The target is a DUF302 domain-containing protein.

Target sequence: MKVSLSTTREKTTLAPTQLLIFGNPKVGTPLMKCGRTVAIDLPQKLLVWQNSEGTTSVAYNDPVYLGKRHQLSQACNALLKKVAGVLEAIALDAIR

Starting nanobody (VHH), numbered sequentially along the chain: QVQLQESGGGLVQAGGSLRLSCAASGSISKNSPFGWYRQAPGKEREFVATISFGGRANYADSVKGRFTISRDNAKNTVYLQMNSLKPEDTAVYYCAVKLLWSFPTVEITRYWGQGTQVTVSS

Computed backbone of the complex, before any changes:
């Protein structure tokens, strides 16, 4: 799902910014079993924008941060690492 | 913020050599690979070579054995040595870098140089 996050209001403008929202229940459900509150940060999302110089930036929550934020057990670290790899791959493809 | 400036392009006869340079200004992290890309008129920009901070290089098949990418981390400068040049190497050559920040937010930004023209006459 792609959501455009730009506004054009007098004296308050935001350069075009896109939020890519995507989820996989086969990953999201196990994460919620690790710690239910992680659901507030799901589905995963990538922010994509272009600055005034034409450079492209992508940002997303670091899965290590999500694990710490929601106090997920160490047993879930392998799952968080898998999520990190998937997010990185999508991010690199988005800036192609 | 990073700015990239290419230099070293020009006109050269087939079989000749050129050395391109790309000077980066700004903060460069150890995770930031540099790359060279090229774009011929009417064609899409294509990958030429990349080099990691540690010096590991990768090349497009069309340039393997003829081009060498290198970097001087102290000067924040990347080089492309182009030997045995062919007319099909004619293009604008662009330097690029991907900057990566992490924790708590992973952020990736790609920066491009302005390009330098390479023309290989037959």
């Amino acid at each position: 799902m792609k959501v455009s996050l730009s506004t054009t209001r007098e004296k308050t403008t935001l350069a075009p910014t896109q939020l890519l929202i995507f989820g996989n229940p086969k990953v999201g459900t196990p994460l919620m079993k690790c710690g239910r509150t992680v659901a507030i940060d799901l589905p995963q999302k990538l922010l994509v924008w272009q600055n005034s110089e034409g450079t492209t930036s992508v940002a997303y929550n670091d899965p290590v941060y999500l694990g710490k934020r929601h106090q997920l057990s160490q047993a879930c670290n392998a799952l968080l690492k898998k999520v990190a790899g998937v997010l990185e791959a999508i991010a690199l493809d988005a800036i192609r | 913020q990073v700015q990239l400036q290419e230099s070293g392009g020009g006109l050269v006869q087939a079989g000749g050599s050129l050395r391109l340079s790309c000077a980066a200004s700004g903060s460069i992290s150890k995770n930031s690979p540099f790359g060279w890309y090229r774009q011929a008129p009417g064609k899409e920009r294509e990958f030429v070579a990349t080099i990691s901070f540690g010096g590991r290089a990768n090349y497009a098949d069309s340039v393997k054995g003829r081009f060498t990418i290198s970097r001087d981390n102290a000067k924040n400068t990347v080089y492309l040595q182009m030997n045995s040049l062919k007319p099909e190497d004619t293009a604008v050559y662009y330097c690029a870098v991907k900057l990566l920040w992490s924790f708590p937010t992973v952020e990736i930004t790609r920066y491009w140089g302005q390009g330098t023209q390479v023309t290989v006459s037959s």

All structures and effects described here come from a prediction model, and real binding may differ.

## Variant 1: P104H

This change replaces a proline in the binder's CDR3 with histidine. The starting design has no reliable placement on the target, so P104 has no contacts to go on.

Predicted engagement of the target wanes with P104H, and the starting design remains the running best. The variant's placement is also uncertain. Proline restricts the backbone, so losing it may loosen the loop, but that is an inference from general chemistry.

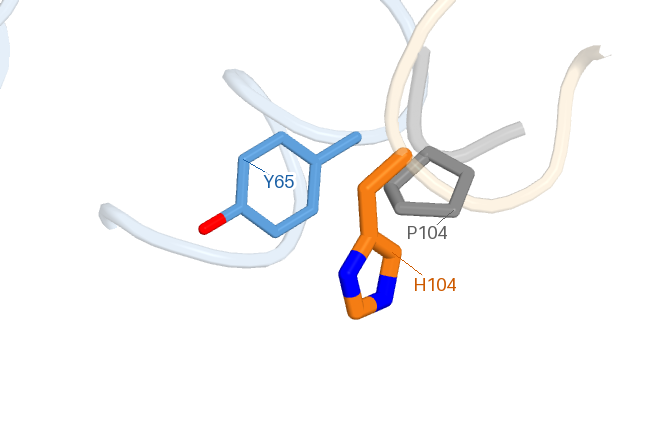
P104H beside target Y65, with the old side chain in gray, the new one in orange and target residues in blue. Throughout, dashed lines are the polar contacts of just the one model drawn; some don't hold up in repeat predictions, and the text doesn't count them.

## Variant 2: I108K

Here a hydrophobic CDR3 isoleucine, with no identifiable partner on the target, becomes a positively charged lysine.

The I108K mutant is expected to bind less avidly than the running best, and it is dropped. The model still cannot settle on a binding mode. The position may prefer a nonpolar side chain, though no contacts confirm this.

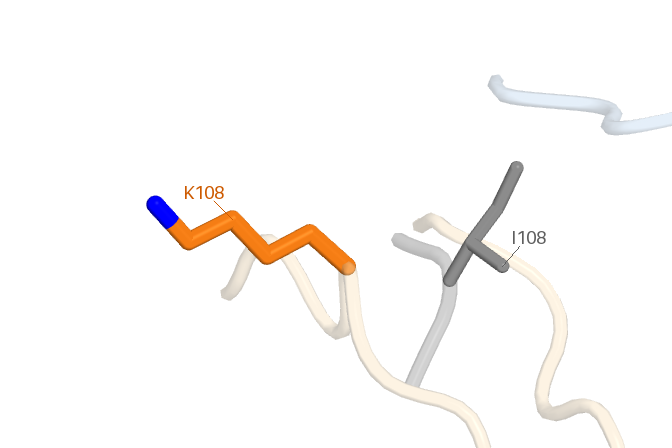
I108K, with the old binder laid onto the new pose and no target residue near enough to draw.

## Variant 3: R110H

The binder's R110, also in CDR3 and without dependable contacts, becomes a shorter, mostly neutral histidine.

Relative to the running best, R110H is predicted to be detrimental to binding, so arginine stays. H110 cannot be placed reliably either. The loss of reach, charge or hydrogen-bond donors could each be responsible.

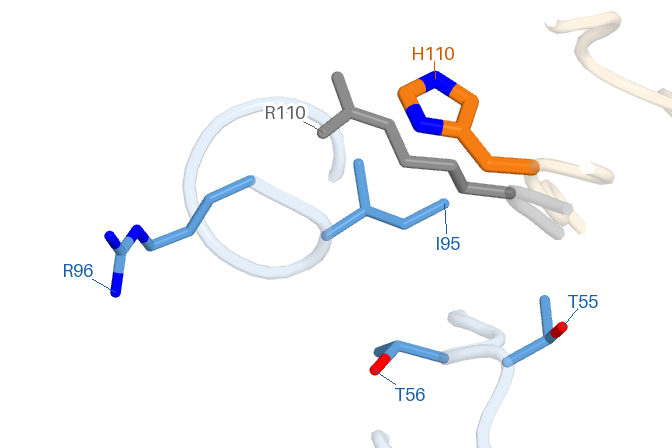
R110H with target T55, T56, I95 and R96.

## Variant 4: P104V + I108L

Two CDR3 changes come together, both at positions with unknown partners. Valine removes the proline ring, and leucine moves the isoleucine's branch one carbon outward.

In the model, P104V + I108L makes a looser binder than the running best, and neither change is kept. The complex remains poorly defined, and this variant alone cannot divide the loss between the two.

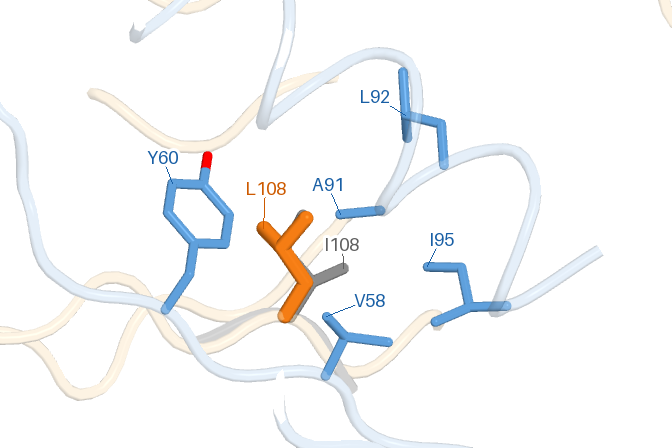
The I108L change of this pair, with target V58, Y60, A91, L92 and I95.

## Variant 5: V106L

The binder's V106, another CDR3 residue without assignable contacts, grows by one carbon to leucine.

The computed verdict on V106L is that it destabilizes binding, so valine stays. There is no trustworthy geometry to explain why. One possibility is that valine, being beta-branched, better supports an extended backbone.

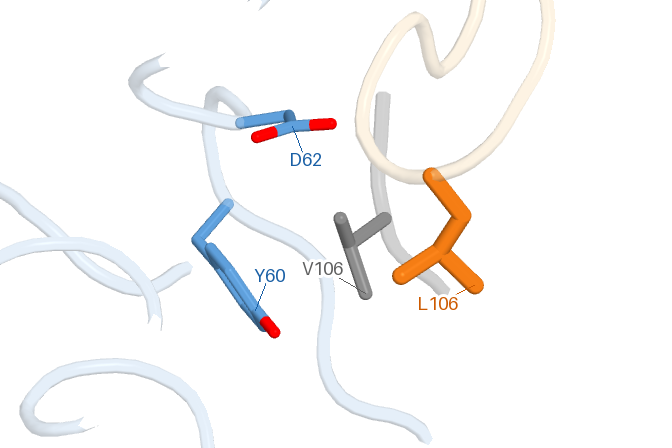
V106L with target Y60 and D62.

## Variant 6: E107P

This change puts proline in place of a CDR3 glutamate whose position against the target is unresolved.

The E107P variant loses predicted affinity and is set aside. Its placement is unresolved too. Proline removes the charge, but it also removes a backbone NH and constrains the chain, so the result need not mean that glutamate is useful.

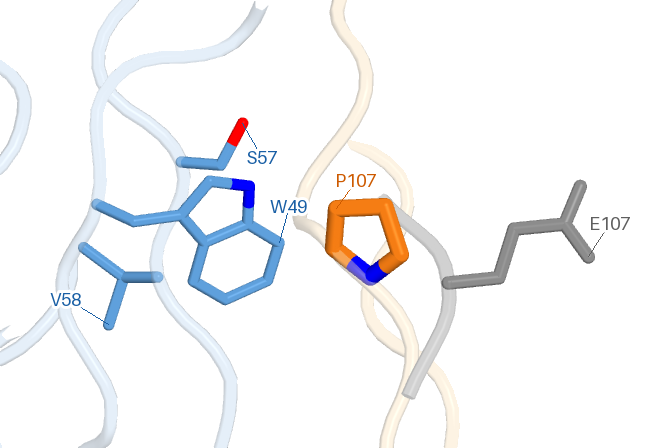
E107P with target W49, S57 and V58, the old binder laid onto the new pose.

## Variant 7: I108L

The leucine change now appears alone, still on the starting design, where the binder's I108 has no established contacts.

Modelled engagement of the target weakens with I108L, and the running best is unchanged. Again no convincing binding mode emerges. This change could account for the loss in variant 4, leaving the effect of P104V unknown. Since lysine and leucine both fall short, isoleucine's shape may matter as well as its hydrophobicity.

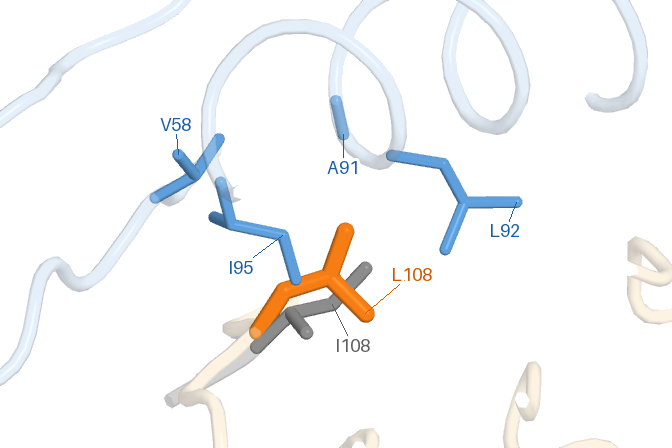
I108L with target V58, A91, L92 and I95.

## Variant 8: Y111Q

At the end of CDR3, aromatic Y111 becomes a polar, flexible glutamine. What the tyrosine touches is uncertain.

The Y111Q mutant is expected to bind about as well as the running best, and tyrosine is retained. The variant has no reliable placement, so this says little about what the ring might do in a formed interface.

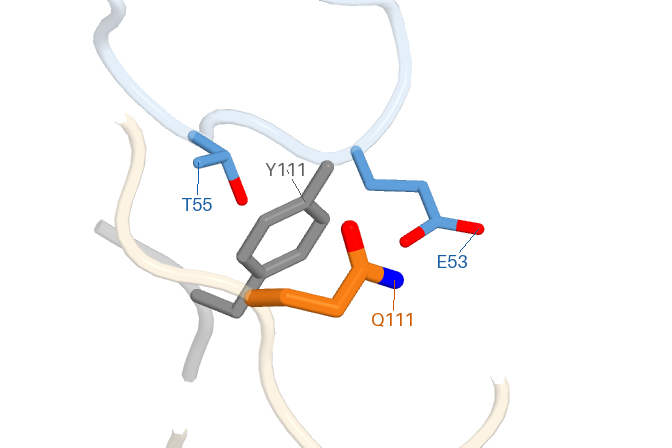
Y111Q with target E53 and T55.

## Variant 9: E107I

The binder's E107, still without defined partners, becomes a nonpolar, beta-branched isoleucine.

E107I is predicted to be beneficial for binding, and it becomes the running best. The model now places the binder well enough to read contacts, with I107 lightly brushing W49, V58 and A59 in the target's strands. Such light contact seems unlikely to be the whole explanation. Isoleucine favors an extended backbone and may help CDR3 line up against the target's sheet. That would also fit the loss with proline, which removes the same charge but suits strands poorly.

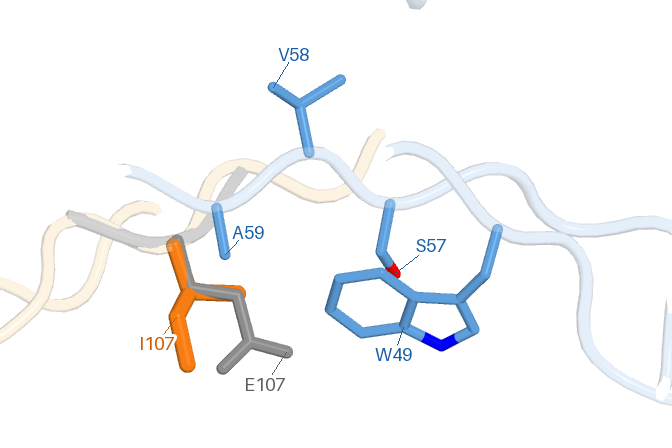
E107I with target W49, S57, V58 and A59.

## Variant 10: N31K

On the E107I background, N31 in CDR1 becomes lysine. The asparagine makes no consistent contact with the target.

By prediction, N31K makes the binder neither tighter nor looser, and it is not carried forward. K31 finds no lasting partner either, which probably explains why the added length and charge matter so little.

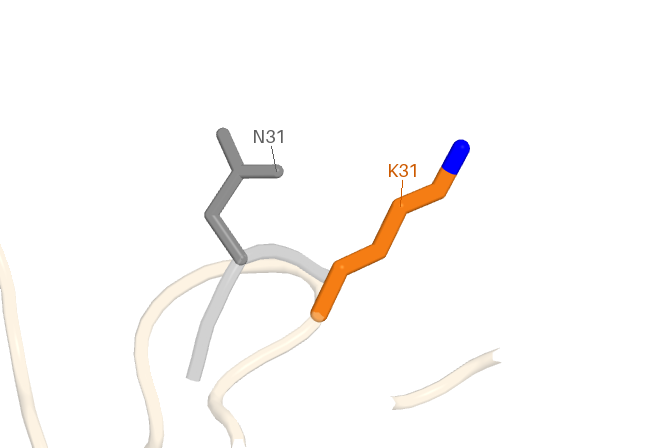
N31K, with the old binder laid onto the new pose and no target residue within drawing range.

## Variant 11: T105M

The binder's T105 in CDR3 grazes target A59, Y60 and D62. It becomes a longer, more hydrophobic methionine.

The model's verdict on T105M is neutral for binding, so threonine stays. M105 does rest against target Y60. Any benefit may be offset by the cost of ordering a flexible side chain, so a new contact is not automatically a gain.

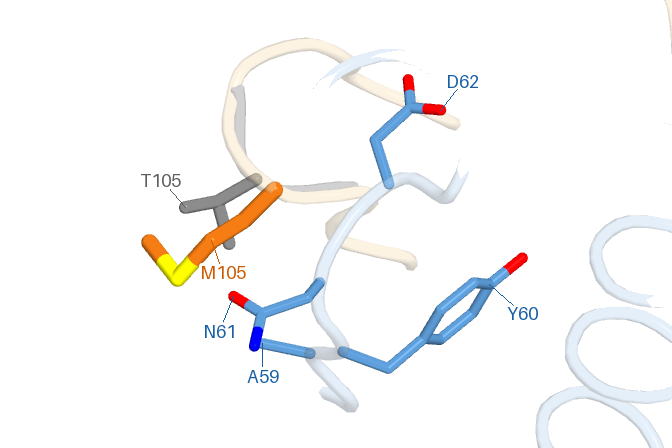
T105M with target A59, Y60, N61 and D62.

## Variant 12: F103D

The binder's F103 in CDR3 lies against V64, Y65 and K68 on a target helix. The change swaps its ring for a small, negatively charged aspartate.

The F103D variant roughly keeps its predicted affinity, and the running best retains phenylalanine. D103 has no persistent contact with the target, even with positively charged K68. The contacts do not explain why losing the packing costs so little; perhaps this patch contributes little at this stage.

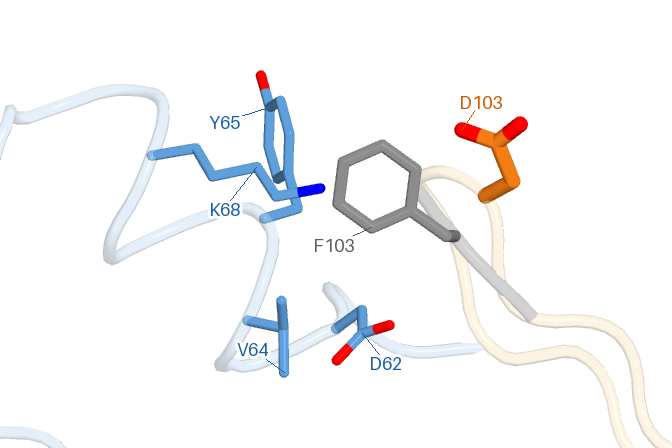
F103D with target D62, V64, Y65 and K68.

## Variant 13: S102V

The binder's S102 in CDR3, which only just reaches target D62, becomes valine.

Predicted engagement of the target persists essentially unchanged, and S102V is not adopted. V102 makes the same marginal contact with D62. This suggests that neither the serine hydroxyl nor a small nonpolar group does much here.

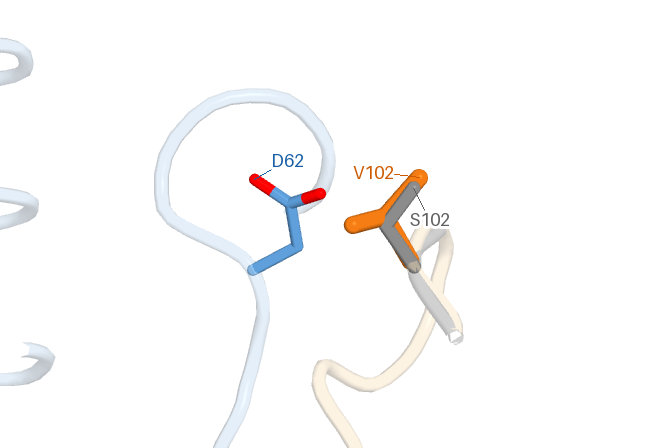
S102V with target D62.

## Variant 14: S102R

The same serine, with its faint contact to target D62, now becomes a long, positively charged arginine.

The S102R mutant is expected to bind more avidly than the running best, and the change is kept alongside E107I. R102 forms a salt bridge with E88 on a target helix. Elsewhere, binder F103 gains a backbone hydrogen bond to target D62, while binder R110 gains a hydrogen bond to target T56 and packing against I95. Arginine probably supplies reach and charge that serine and valine lack, and anchoring this end of CDR3 may help seat the rest.

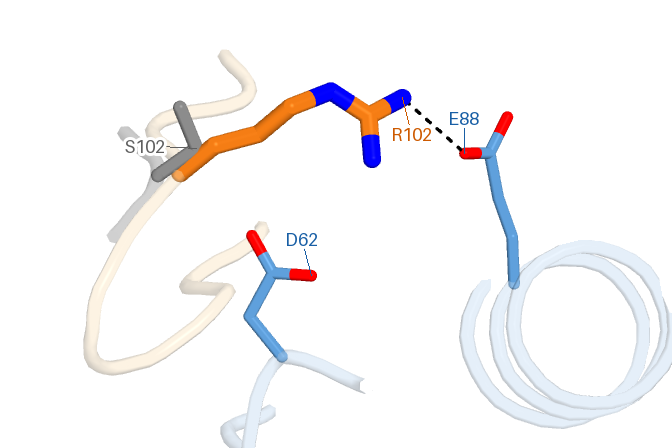
S102R with target D62 and E88.

## Variant 15: K98F + L100V

Near the start of CDR3, K98 becomes phenylalanine and L100 shrinks to valine. The lysine leans on target I95, while the leucine only skims target E88.

Relative to the running best, K98F + L100V is predicted to benefit binding, and both changes are carried forward. F98 also sits against I95, whereas V100 has no regular target contact. Binder I108 loses its packing with I95, and binder R110 loses a hydrogen bond to the backbone of target R96. An aromatic ring is plausibly a better neighbor for I95 than a charged lysine, but neither change is tested alone, so the credit belongs to the pair.

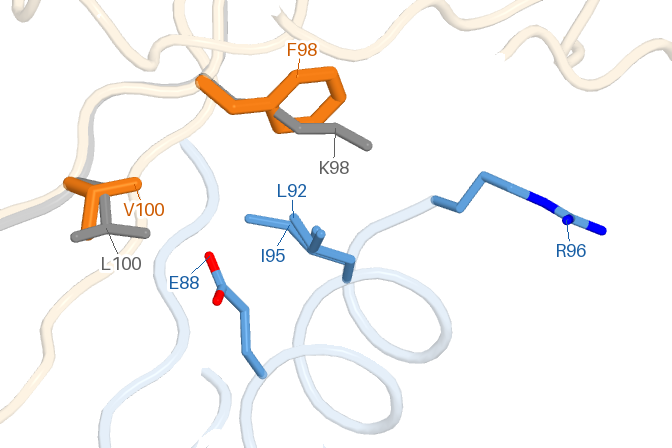
K98F + L100V with target E88, L92, I95 and R96.

## Variant 16: P33I

The binder's P33 in CDR1, which has no sustained contact with the target, becomes isoleucine.

P33I is computed to make a tighter binder, and this variant becomes the running best. I33 nestles against L92 on a target helix, and binder I108 gains packing with target V58. The larger nonpolar side chain likely extends the hydrophobic interface to CDR1, though freeing the backbone from proline could also contribute.

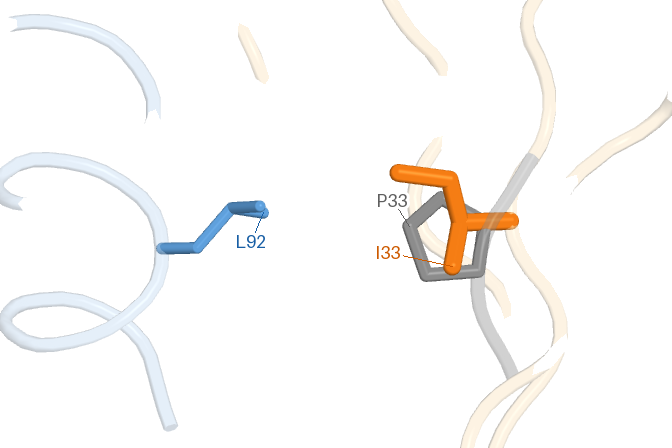
P33I with target L92.

## Variant 17: V100F

The binder's V100 in CDR3, which does not consistently reach the target, becomes a bulky phenylalanine.

The predicted verdict on V100F is neutral for binding, so valine stays. F100 does make contact, lying against target E88 and L92. Covering the leucine may help while crowding the charged glutamate may hurt, leaving no clear net gain.

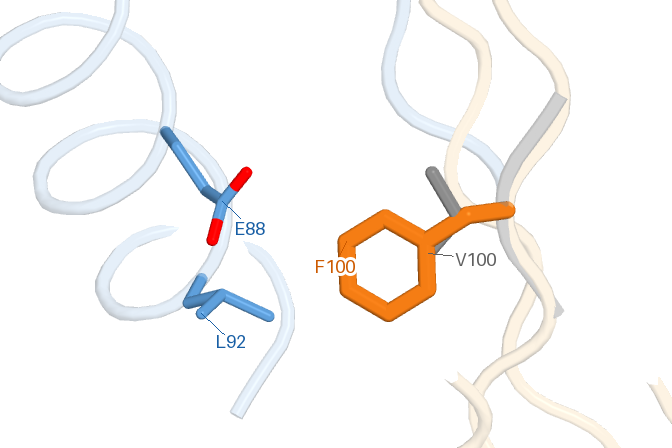
V100F with target E88 and L92.

## What the target wants from a binder

The overall best is variant 16, carrying P33I + K98F + L100V + S102R + E107I. It is predicted to bind far better than the start, although the model is only moderately confident in its interface.

Final sequence: QVQLQESGGGLVQAGGSLRLSCAASGSISKNSIFGWYRQAPGKEREFVATISFGGRANYADSVKGRFTISRDNAKNTVYLQMNSLKPEDTAVYYCAVFLVWRFPTVIITRYWGQGTQVTVSS

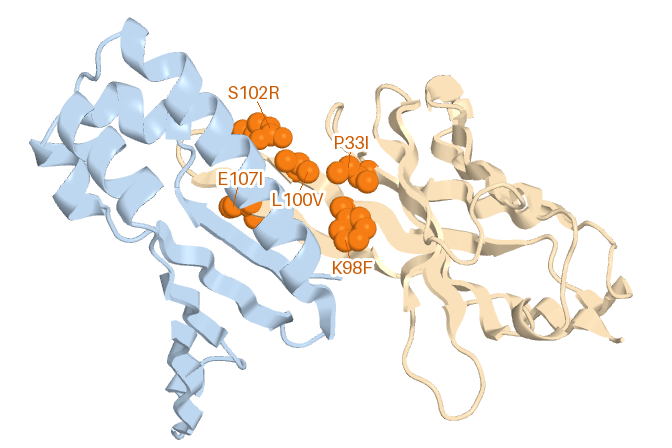
The whole final complex, with the target in pale blue, the binder in pale orange and side chains that differ from the start as orange spheres.

The predictions favor an extended CDR3 running alongside a target strand. Binder P104, V106, I108 and R110 make backbone-to-backbone hydrogen bonds with target D62, Y60, V58 and T56, respectively. Beta-branched, nonpolar residues are preferred at binder positions 106 to 108. Further along, binder T109 hydrogen-bonds to target S57, R110 links target T56 and I95, and Y111 rests on target T55.

Around that strand, the model favors a long, positive side chain at binder position 102 to reach target E88, and hydrophobic ones at 33 and 98 to cover target L92 and I95, though the evidence for 98 comes from a paired change. The binder's framework Y37 and F47 lie against target R96, but their contribution is untested. Positions 31, 100, 103 and 105 look more tolerant, and extra packing at 100 or 105 brings no clear predicted gain.

The predictions argue against proline or glutamate at binder position 107, leucine at 106 or 108, lysine at 108, and histidine at 104 or 110. These comparisons involve designs without a reliable placement, so the structural reading is tentative, but they fit a target that prefers a strand-like CDR3 with its backbone free to pair.